# Editing a minibinder against a cyanobacterial YHS domain protein

This site posed a problem of mixed chemistry. It combined a helical stretch rich in alanine and leucine with a region where tyrosines and nonpolar side chains lay among amides and charges. A binder had to cover the greasy surfaces without stranding polar groups away from water. The target was a YHS domain-containing (seleno)protein from Cyanophyceae, possibly a single domain of it, and the binder was a 63-residue miniprotein with two helices.

Target sequence: MKVTYYAALASLMALSALTYYGSSKSHAVSGASPLTSQIANKPNPCASKNPCASKNPCAAATKQSLIYSDQAGIALKGQDVVSYFTQGRAVSGSGQYTFKWQGMNWHFSSATNRDLFAANPSQYAPQYGGYCAKAMAEGNIAPTDPKAWYIHQGKLYLNYDKGVQQTWLQNLQQNITLANPNYPKVLTVAQ

Starting binder: DILEELIKEKEKLQRQIIETMQAMKFQAKHGKGGKDMRKSSRKLKYLLIKHLIIHIIIIILAA

Predicted complex (target, then binder):
Amino acid sequence: MKVTYYAALASLMALSALTYYGSSKSHAVSGASPLTSQIANKPNPCASKNPCASKNPCAAATKQSLIYSDQAGIALKGQDVVSYFTQGRAVSGSGQYTFKWQGMNWHFSSATNRDLFAANPSQYAPQYGGYCAKAMAEGNIAPTDPKAWYIHQGKLYLNYDKGVQQTWLQNLQQNITLANPNYPKVLTVAQ
Amino acid sequence: DILEELIKEKEKLQRQIIETMQAMKFQAKHGKGGKDMRKSSRKLKYLLIKHLIIHIIIIILAA
């Protein structure tokens, strides 16, 4: 485990430098100019909502997804987030009932639940993009267990597992206060 | 273009590597060092190998 972790850490440092250098060199060669620097600046034509922002290799840092998702772009690995509010339990969604929101496809267990979400996505979407709330409070990112859910003041929180959820609940307000400023900031890794 | 697609796949793998490392850091801090850590370690090895192979292919094609 240590060797694998250290190898990954060393690879990450090398990969970050190489990816940054290769990306700059590639863009510099093909369209070499101060424009690459300007594009990386604040008024970036690759900003969100811009057609080039989600897919283009702008000279931005490597970004984690805003929403905990799989490689197919399915939010929360297909969990129906409305069911937490209407049924009080974790229910898997289906590709039959989908809605695209914030660049991800959200799955639902019924047309009713999809339509509820579509009318007001922020009412049902989990806090911190569905990443672990305890990890977010610590400035880190971790996956979540669909069964480790909790609704507090109308907001859905997910955690790594039920054990982590119990730890999170022991300092609920403090954990929320710590997590709020970290999201989505913690998702940017090449700073 | 095949080179562009390989570069995009390499970047996707880099994100997955970072996510797995962050999960392993969380697992270590919260005493999840058994089954979860072994699963994350295997995933990390797979991702690193795949990233290396794609990196080498990119270098060959760019030469």
């Amino acid at each position: 485990m240590k060797v694998t972790y250290y190898a990954a850490l060393a690879s990450l440092m090398a990969l970050s430098a190489l990816t940054y250098y290769g990306s700059s060199k590639s863009h510099a060669v093909s369209g070499a100019s101060p424009l690459t620097s300007q594009i990386a600046n604040k008024p970036n034509p690759c900003a969100s909502k811009n057609p080039c922002a989600s897919k283009n290799p702008c000279a931005a840092a490597t970004k984690q997804s805003l929403i905990y998702s799989d490689q197919a772009g399915i939010a929360l690995k297909g969990q129906d987030v409305v069911s937490y509010f209407t049924q009080g339990r974790a229910v898997s969604g289906s590709g039959q009932y989908t809605f695209k929101w914030q660049g991800m496809n959200w799955h639902f267990s019924s047309a009713t639940n999809r339509d509820l979400f579509a009318a007001n996505p922020s009412q049902y979407a989990p806090q911190y993009g569905g990443y672990c709330a305890k990890a977010m409070a610590e400035g880190n990112i971790a996956p979540t267990d669909p069964k480790a859910w909790y609704i507090h003041q109308g907001k859905l929180y997910l955690n790594y597992d039920k054990g982590v959820q119990q730890t999170w609940l022991q300092n609920l307000q403090q954990n929320i206060t710590l997590a709020n400023p970290n999201y989505p900031k913690v998702l940017t890794v090449a700073q | 273009d095949i080179l562009e697609e390989l570069i995009k796949e390499k970047e996707k793998l880099q994100r997955q590597i970072i996510e797995t490392m962050q999960a392993m850091k969380f697992q270590a801090k919260h005493g999840k060092g058994g089954k979860d850590m072994r699963k994350s370690s295997r995933k990390l090895k797979y991702l690193l190998i795949k990233h290396l192979i794609i990196h080498i292919i990119i270098i060959i094609l760019a030469a």

All structures and binding effects described here were predicted by computation, and none is an experimental finding. Each step made one edit to the best design so far and was compared with it.

## Step 1: glutamine 14 to glutamate

Binder Gln14, in the first helix, only grazed target Ser16 and Thr62. With glutamate there, the complex was predicted to be about as tight as before, and the edit was dropped. The pose shifted and binder Arg15 reached target Lys63, but Glu14 found no lasting partner, so its charge apparently had little to act on.

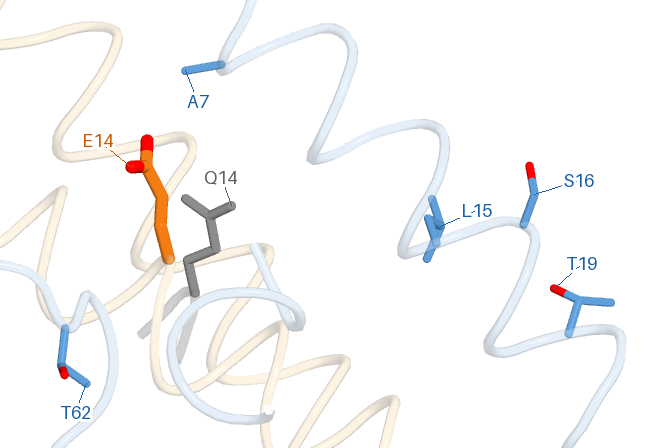
Glutamine 14 to glutamate near target Ser16 and Thr62, with the old side chain gray, the new one orange and target residues blue. These views use one predicted model apiece and draw its polar contacts as dashes; a bond that most other predictions lack is treated as absent in the text.

## Step 2: glutamine 14 to lysine

The same lightly engaged glutamine became lysine. After this edit, the binder showed a predicted gain in affinity and became the best design so far. In a shifted pose, Lys14 hydrogen-bonded to target Thr62. Its longer reach may have allowed a contact that neither glutamine nor glutamate sustained.

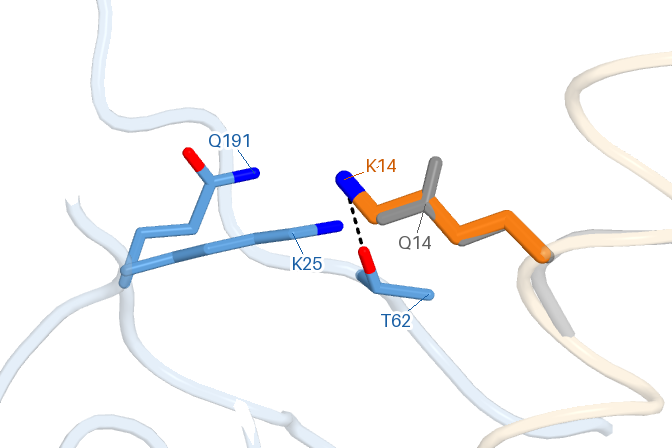
Glutamine 14 to lysine, with target Lys25, Thr62 and Gln191.

## Step 3: aspartate 36 to phenylalanine

Binder Asp36, in the second helix, lay against target Tyr160 and hydrogen-bonded to it. Introduced here, phenylalanine severely compromised the predicted affinity and was discarded. The variant could not be placed reliably on the target. A phenyl ring cannot replace a carboxylate as the partner of a tyrosine hydroxyl, which plausibly explained the loss.

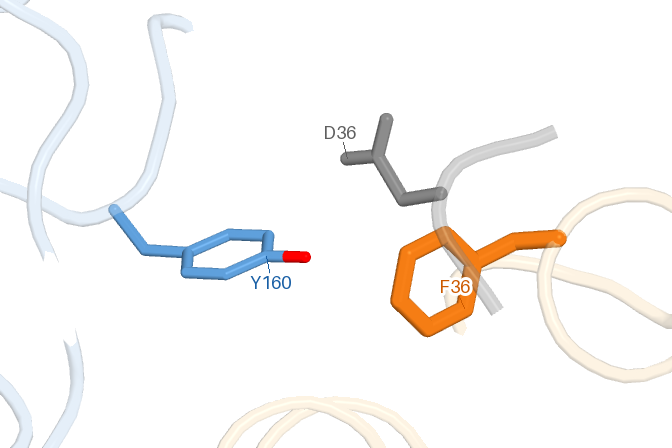
Aspartate 36 to phenylalanine beside target Tyr160.

## Step 4: leucine 52 to phenylalanine

Binder Leu52, in the second helix, had no persistent contact with the target. With phenylalanine, the modelled binder held the target about as firmly, and leucine stayed. The ring found no partner either. The bond from binder Lys14 to target Thr62 disappeared at no evident cost, a reason for caution about its importance.

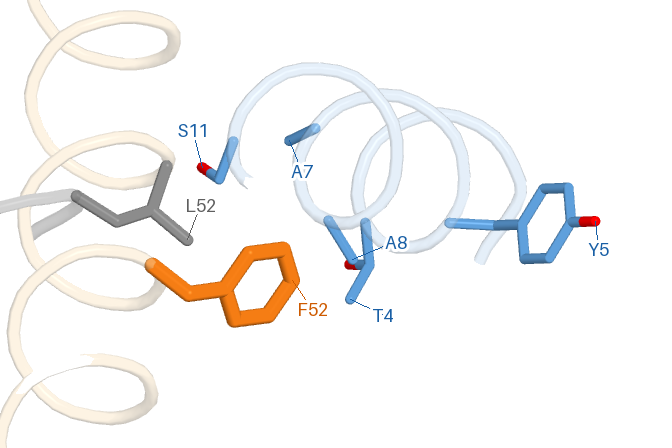
Leucine 52 to phenylalanine near target Ala7, Ala8 and Ser11.

## Step 5: glutamine 22 to serine

Binder Gln22, in the first helix, rested on target Ile141 and shared a backbone hydrogen bond with target Asn140. Relative to the best design so far, serine made a better predicted binder and was carried forward. Ser22 kept both contacts, so the long amide seemed unnecessary. Binder Lys14 traded its bond to target Thr62 for packing on Gln191, binder His55 met target Leu18, and binder Glu19 lost a bond to target Gln64. These exchanges did not clearly explain the gain.

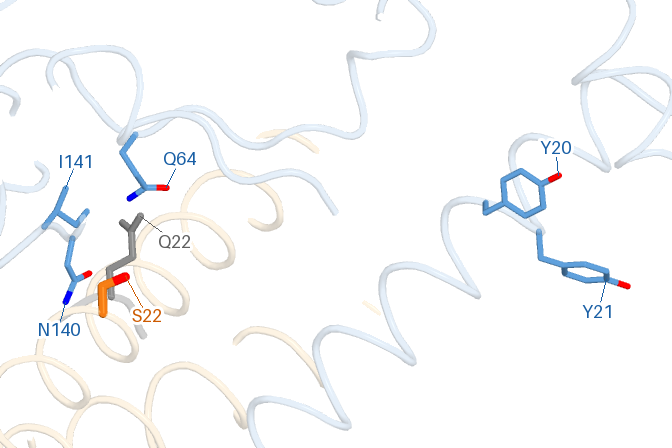
Glutamine 22 to serine beside target Asn140 and Ile141.

## Step 6: leucine 48 to arginine

Binder Leu48, in the second helix, sat against target Ala8. Computation placed the arginine variant roughly level with the best design so far, and it was not kept. Arg48 made no stable contact and the binder moved. New packing, including binder Ile49 on target Leu18 and binder Ile57 on target Ala10, perhaps offset what was lost.

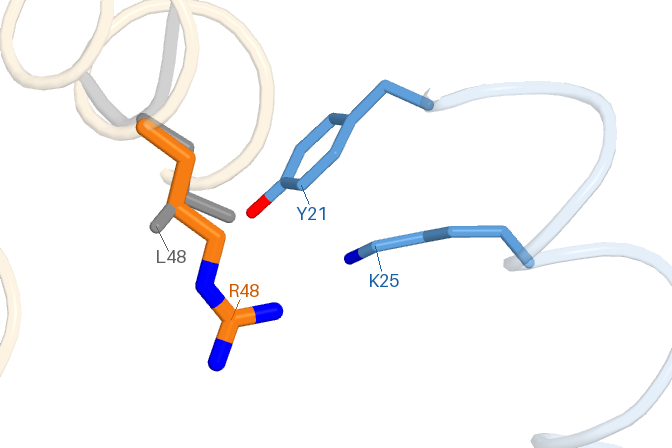
Leucine 48 to arginine, with target Tyr21 and Lys25.

## Step 7: leucine 44 to arginine

A helical turn earlier, binder Leu44 covered target Thr4 and Ala8. The complex bearing arginine here was predicted to be far looser, so leucine remained. Arg44 merely brushed target Tyr21, and the displaced binder lost nonpolar contacts along its first helix. A charged group probably made a poor substitute against this largely nonpolar surface.

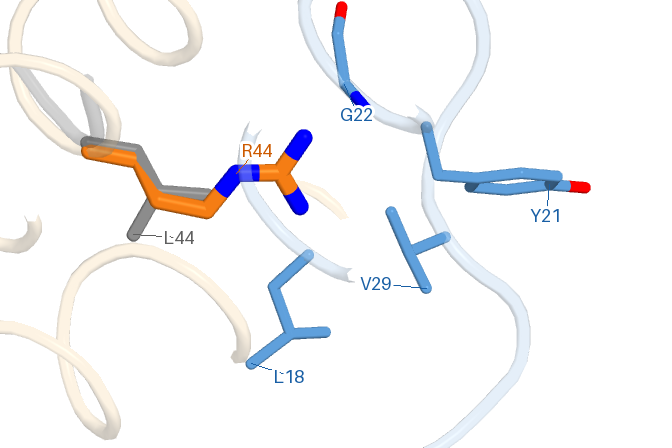
Leucine 44 to arginine near target Leu18, Tyr21 and Val29.

## Step 8: phenylalanine 26 to tyrosine

Binder Phe26, in the first helix, nestled among target Cys132, Lys134, Ala135, Ala142, Tyr160 and Val164. After the edit to tyrosine, predicted affinity fell steeply, and the variant was set aside. No trustworthy pose emerged. Tyrosine adds only a hydroxyl, which suggested that this pocket lacked either room or a polar partner for it.

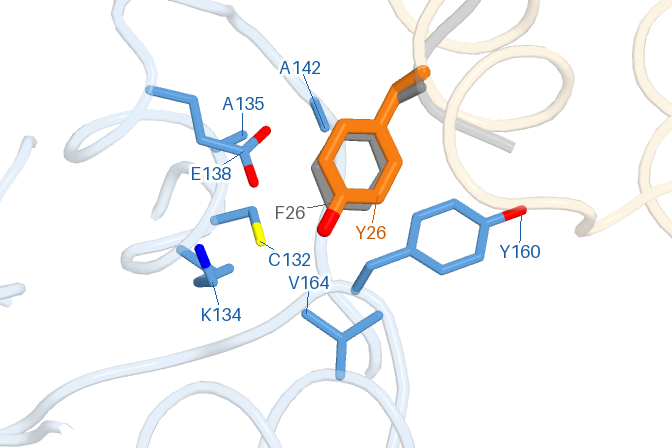
Phenylalanine 26 to tyrosine among target Cys132, Ala135, Ala142, Tyr160 and Val164.

## Step 9: histidine 30 to tyrosine

Binder His30, late in the first helix, leaned on target Lys134 and Glu138 and hydrogen-bonded to the glutamate. Tyrosine at this position badly compromised the computed affinity and was not adopted. The binding geometry became uncertain. Tyrosine can donate a hydrogen bond, but its hydroxyl lies farther out than histidine's nitrogens and may have been misplaced for Glu138.

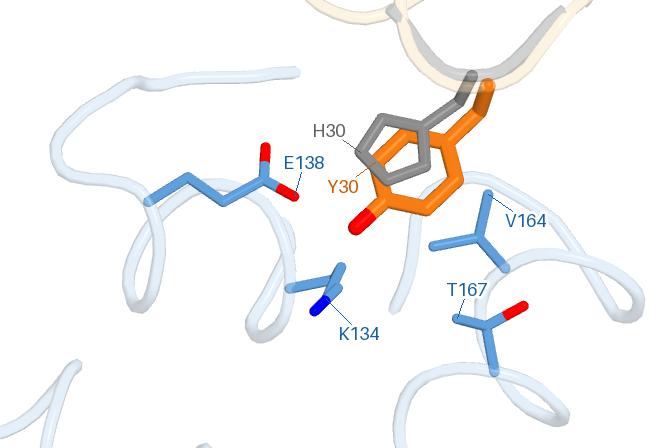
Histidine 30 to tyrosine beside target Lys134 and Glu138.

## Step 10: serine 22 to glycine

Binder Ser22 touched target Ile141 and had a backbone bond with target Asn140. With glycine, the binder was expected to hold the target less firmly, and serine stayed. The backbone bond survived, but the Ile141 contact vanished, as did that of binder Met21 with target Leu12. Glycine also tends to destabilize helices, so a small side chain seemed preferable to none.

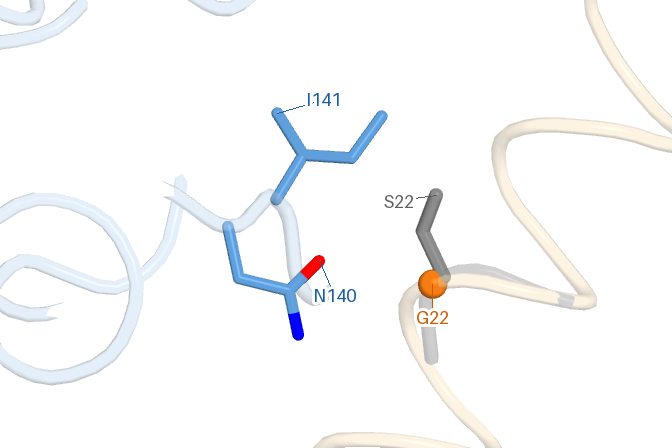
Serine 22 to glycine beside target Asn140 and Ile141.

## Step 11: arginine 15 to histidine

Binder Arg15, in the first helix, lay along target Thr62 and Gln64, with a backbone hydrogen bond to the latter. Histidine made a much poorer predicted binder and was dropped. In the altered pose His15 touched target Val189 instead, and binder Lys12, Lys14 and Ile18 all lost contacts, despite new bonds to target Tyr131 and Ile141. Arginine's long, flexible chain probably followed this loop better than a short ring could.

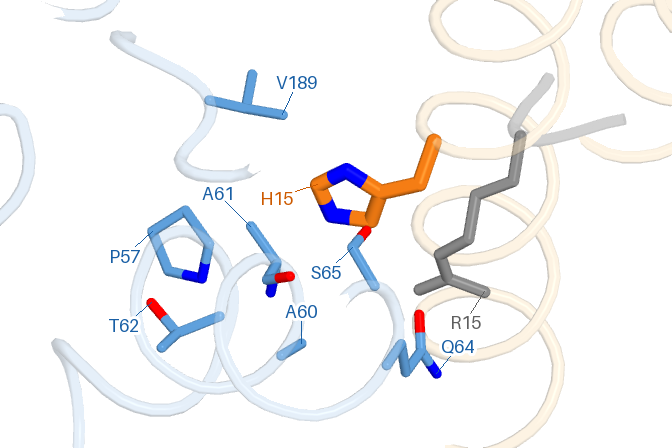
Arginine 15 to histidine near target Thr62, Gln64 and Val189.

## Step 12: leucine 44 to glutamine

Binder Leu44, still against target Thr4 and Ala8, became glutamine. The prediction put this variant far below the best design so far, and it was discarded. Gln44 made no lasting contact, and the binder shifted. Since a neutral amide fared poorly, as arginine had, the loss of hydrophobic packing was a likelier cause than charge alone.

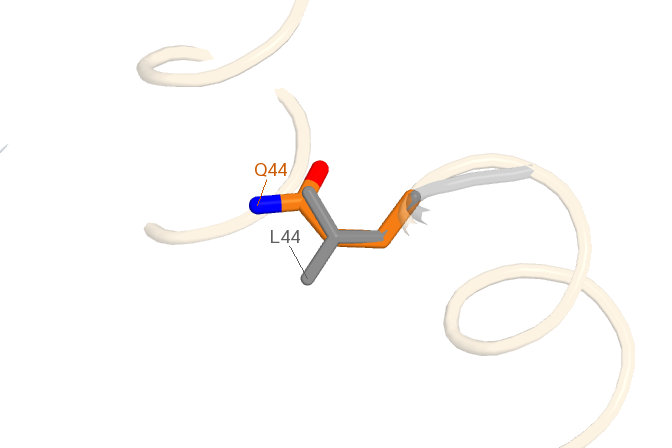
Leucine 44 to glutamine, with no target residue close enough to draw.

## Step 13: aspartate 36 to threonine

Binder Asp36, hydrogen-bonded to target Tyr160, became threonine. The resulting complex was predicted to be much looser, and aspartate was retained. Thr36 hardly reached the tyrosine, and binder Ser41 lost contact with target Met1. Like phenylalanine, threonine lacked the carboxylate, and a short hydroxyl side chain apparently could not stand in for it.

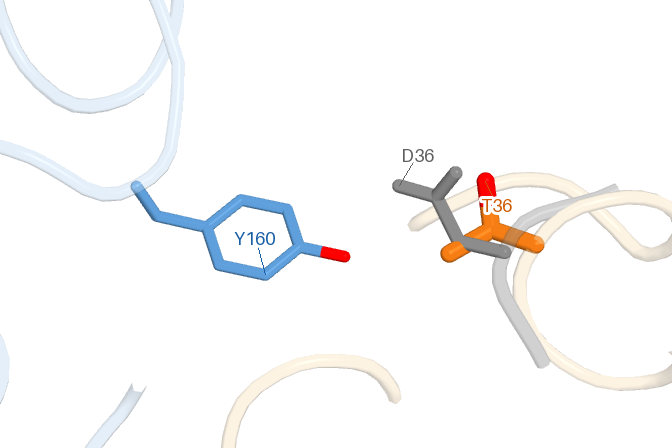
Aspartate 36 to threonine beside target Tyr160.

## Step 14: lysine 25 to asparagine

Binder Lys25, in the first helix, only skimmed target Asn140. After the edit to asparagine, the binder showed a computed loss in affinity, so lysine stayed. Asn25 skimmed the same residue, while the pose moved and binder Ile17 and Met21 lost their packing on the target's amino-terminal helix. The local contacts did not explain the result.

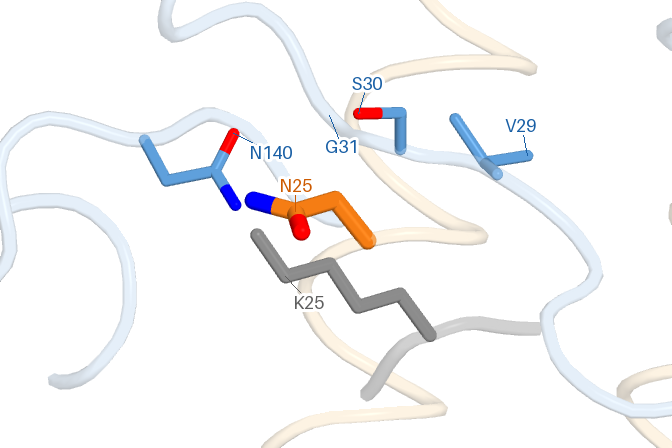
Lysine 25 to asparagine near target Val29, Gly31 and Asn140.

## Step 15: histidine 30 to phenylalanine

Binder His30, the partner of target Lys134 and Glu138, became phenylalanine. This edit greatly reduced the predicted affinity and was not carried forward. As with tyrosine, no dependable pose was found. An aromatic ring alone seemed insufficient, and the position probably needed histidine's compact shape and well-placed hydrogen-bond donor.

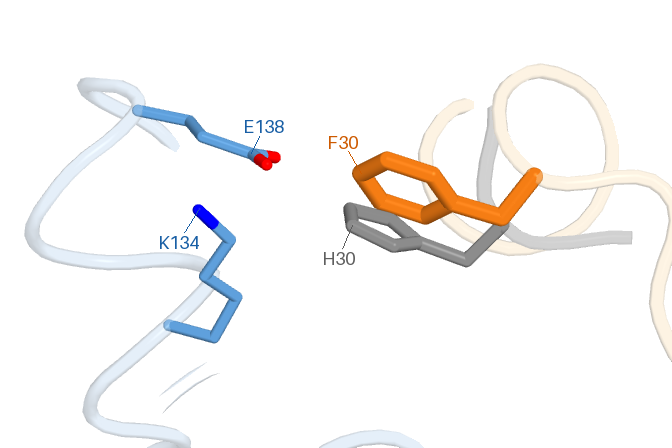
Histidine 30 to phenylalanine beside target Lys134 and Glu138.

## Step 16: histidine 55 to leucine

Binder His55, in the second helix, rested on target Leu15 and Leu18. With leucine, the modelled binder held the target less firmly, and histidine was kept. Leu55 made no steady contact, and binder Leu44 lost target Thr4. Nonpolar neighbors did not guarantee a fit for leucine, perhaps because the flat ring suited this surface better.

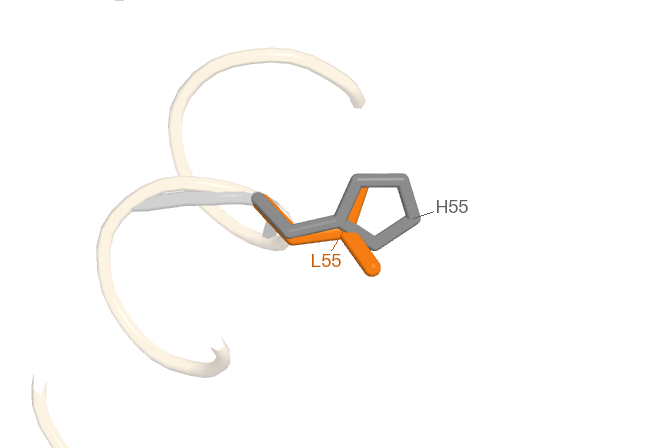
Histidine 55 to leucine, with no target residue close enough to draw.

## Step 17: lysine 25 to tyrosine

Binder Lys25, at the fringe of target Asn140, became tyrosine. Relative to the best design so far, this made a poorer predicted binder and was dropped. Tyr25 only brushed target Gly31 and Asn140 in a shifted pose. Both replacements removed a positive charge from a helix-friendly residue, which may have mattered, though no direct contact showed why.

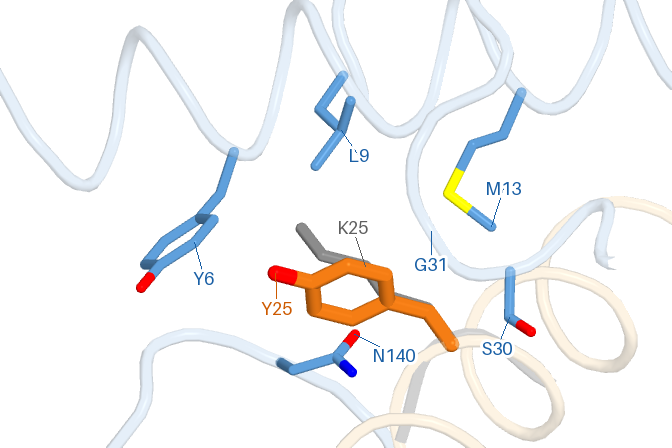
Lysine 25 to tyrosine near target Ser30, Gly31 and Asn140.

## Step 18: glutamate 19 to phenylalanine

Binder Glu19, in the first helix, made only glancing contact with target Gln64, Tyr68, Tyr131 and Ile141. Computation placed the phenylalanine variant above the best design so far, and it was kept. Phe19 packed against target Tyr68, Tyr131, Ile141, Ala142 and Pro143, an aromatic and nonpolar patch that likely suited a ring better than a carboxylate. The pose shifted too: binder Leu44 met target Tyr21, while binder Ile17 and Met21 gave up earlier contacts.

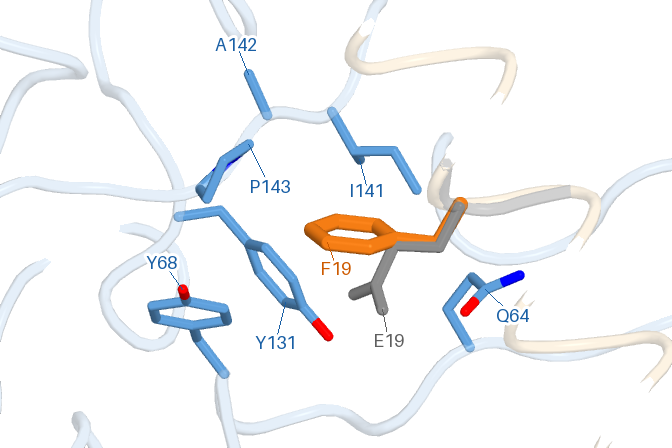
Glutamate 19 to phenylalanine among target Tyr68, Tyr131, Ile141, Ala142 and Pro143.

## The resulting design

The best design overall carried glutamine 14 to lysine, glutamine 22 to serine and glutamate 19 to phenylalanine. It was predicted to bind far better than the starting design, with a confidently modelled interface.

Final binder: DILEELIKEKEKLKRQIIFTMSAMKFQAKHGKGGKDMRKSSRKLKYLLIKHLIIHIIIIILAA

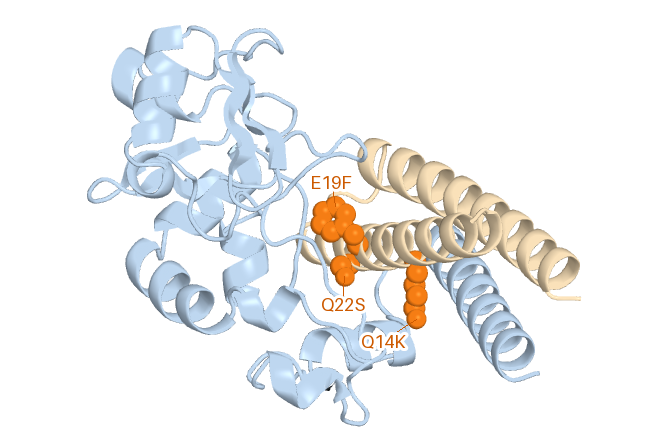
The whole final complex, with the target pale blue, the binder pale orange and side chains differing from the start as orange spheres.

## What the target wanted from a binder

The predictions favored phenylalanines at binder positions 19 and 26, the first on the patch around target Tyr68 and Tyr131, the second in the pocket by target Ala135 and Val164. Beside them they favored precise polar partners: binder His30 for target Glu138 and binder Asp36 for target Tyr160. Binder Lys29 and Lys32 formed salt bridges with target Glu138 and Asp161, though neither was varied. Elsewhere on the binder's first helix, the preferences were arginine at 15, serine at 22 and, for less clear reasons, lysine at 14 and 25.

On the binder's second helix, the predictions favored hydrophobic Leu44, finally against target Tyr21, and His55, finally hydrogen-bonded to target Ser11 and the backbone of Ala7. This helix changed partners as poses shifted, so its exact contacts were less certain, and positions 48 and 52 tolerated the edits tried.

The edits to avoid, by these predictions, were a hydroxyl on the ring at binder position 26, larger aromatics at 30, loss of the carboxylate at 36, polar side chains at 44 and histidine at 15. Glycine at 22, asparagine or tyrosine at 25 and leucine at 55 carried smaller predicted costs.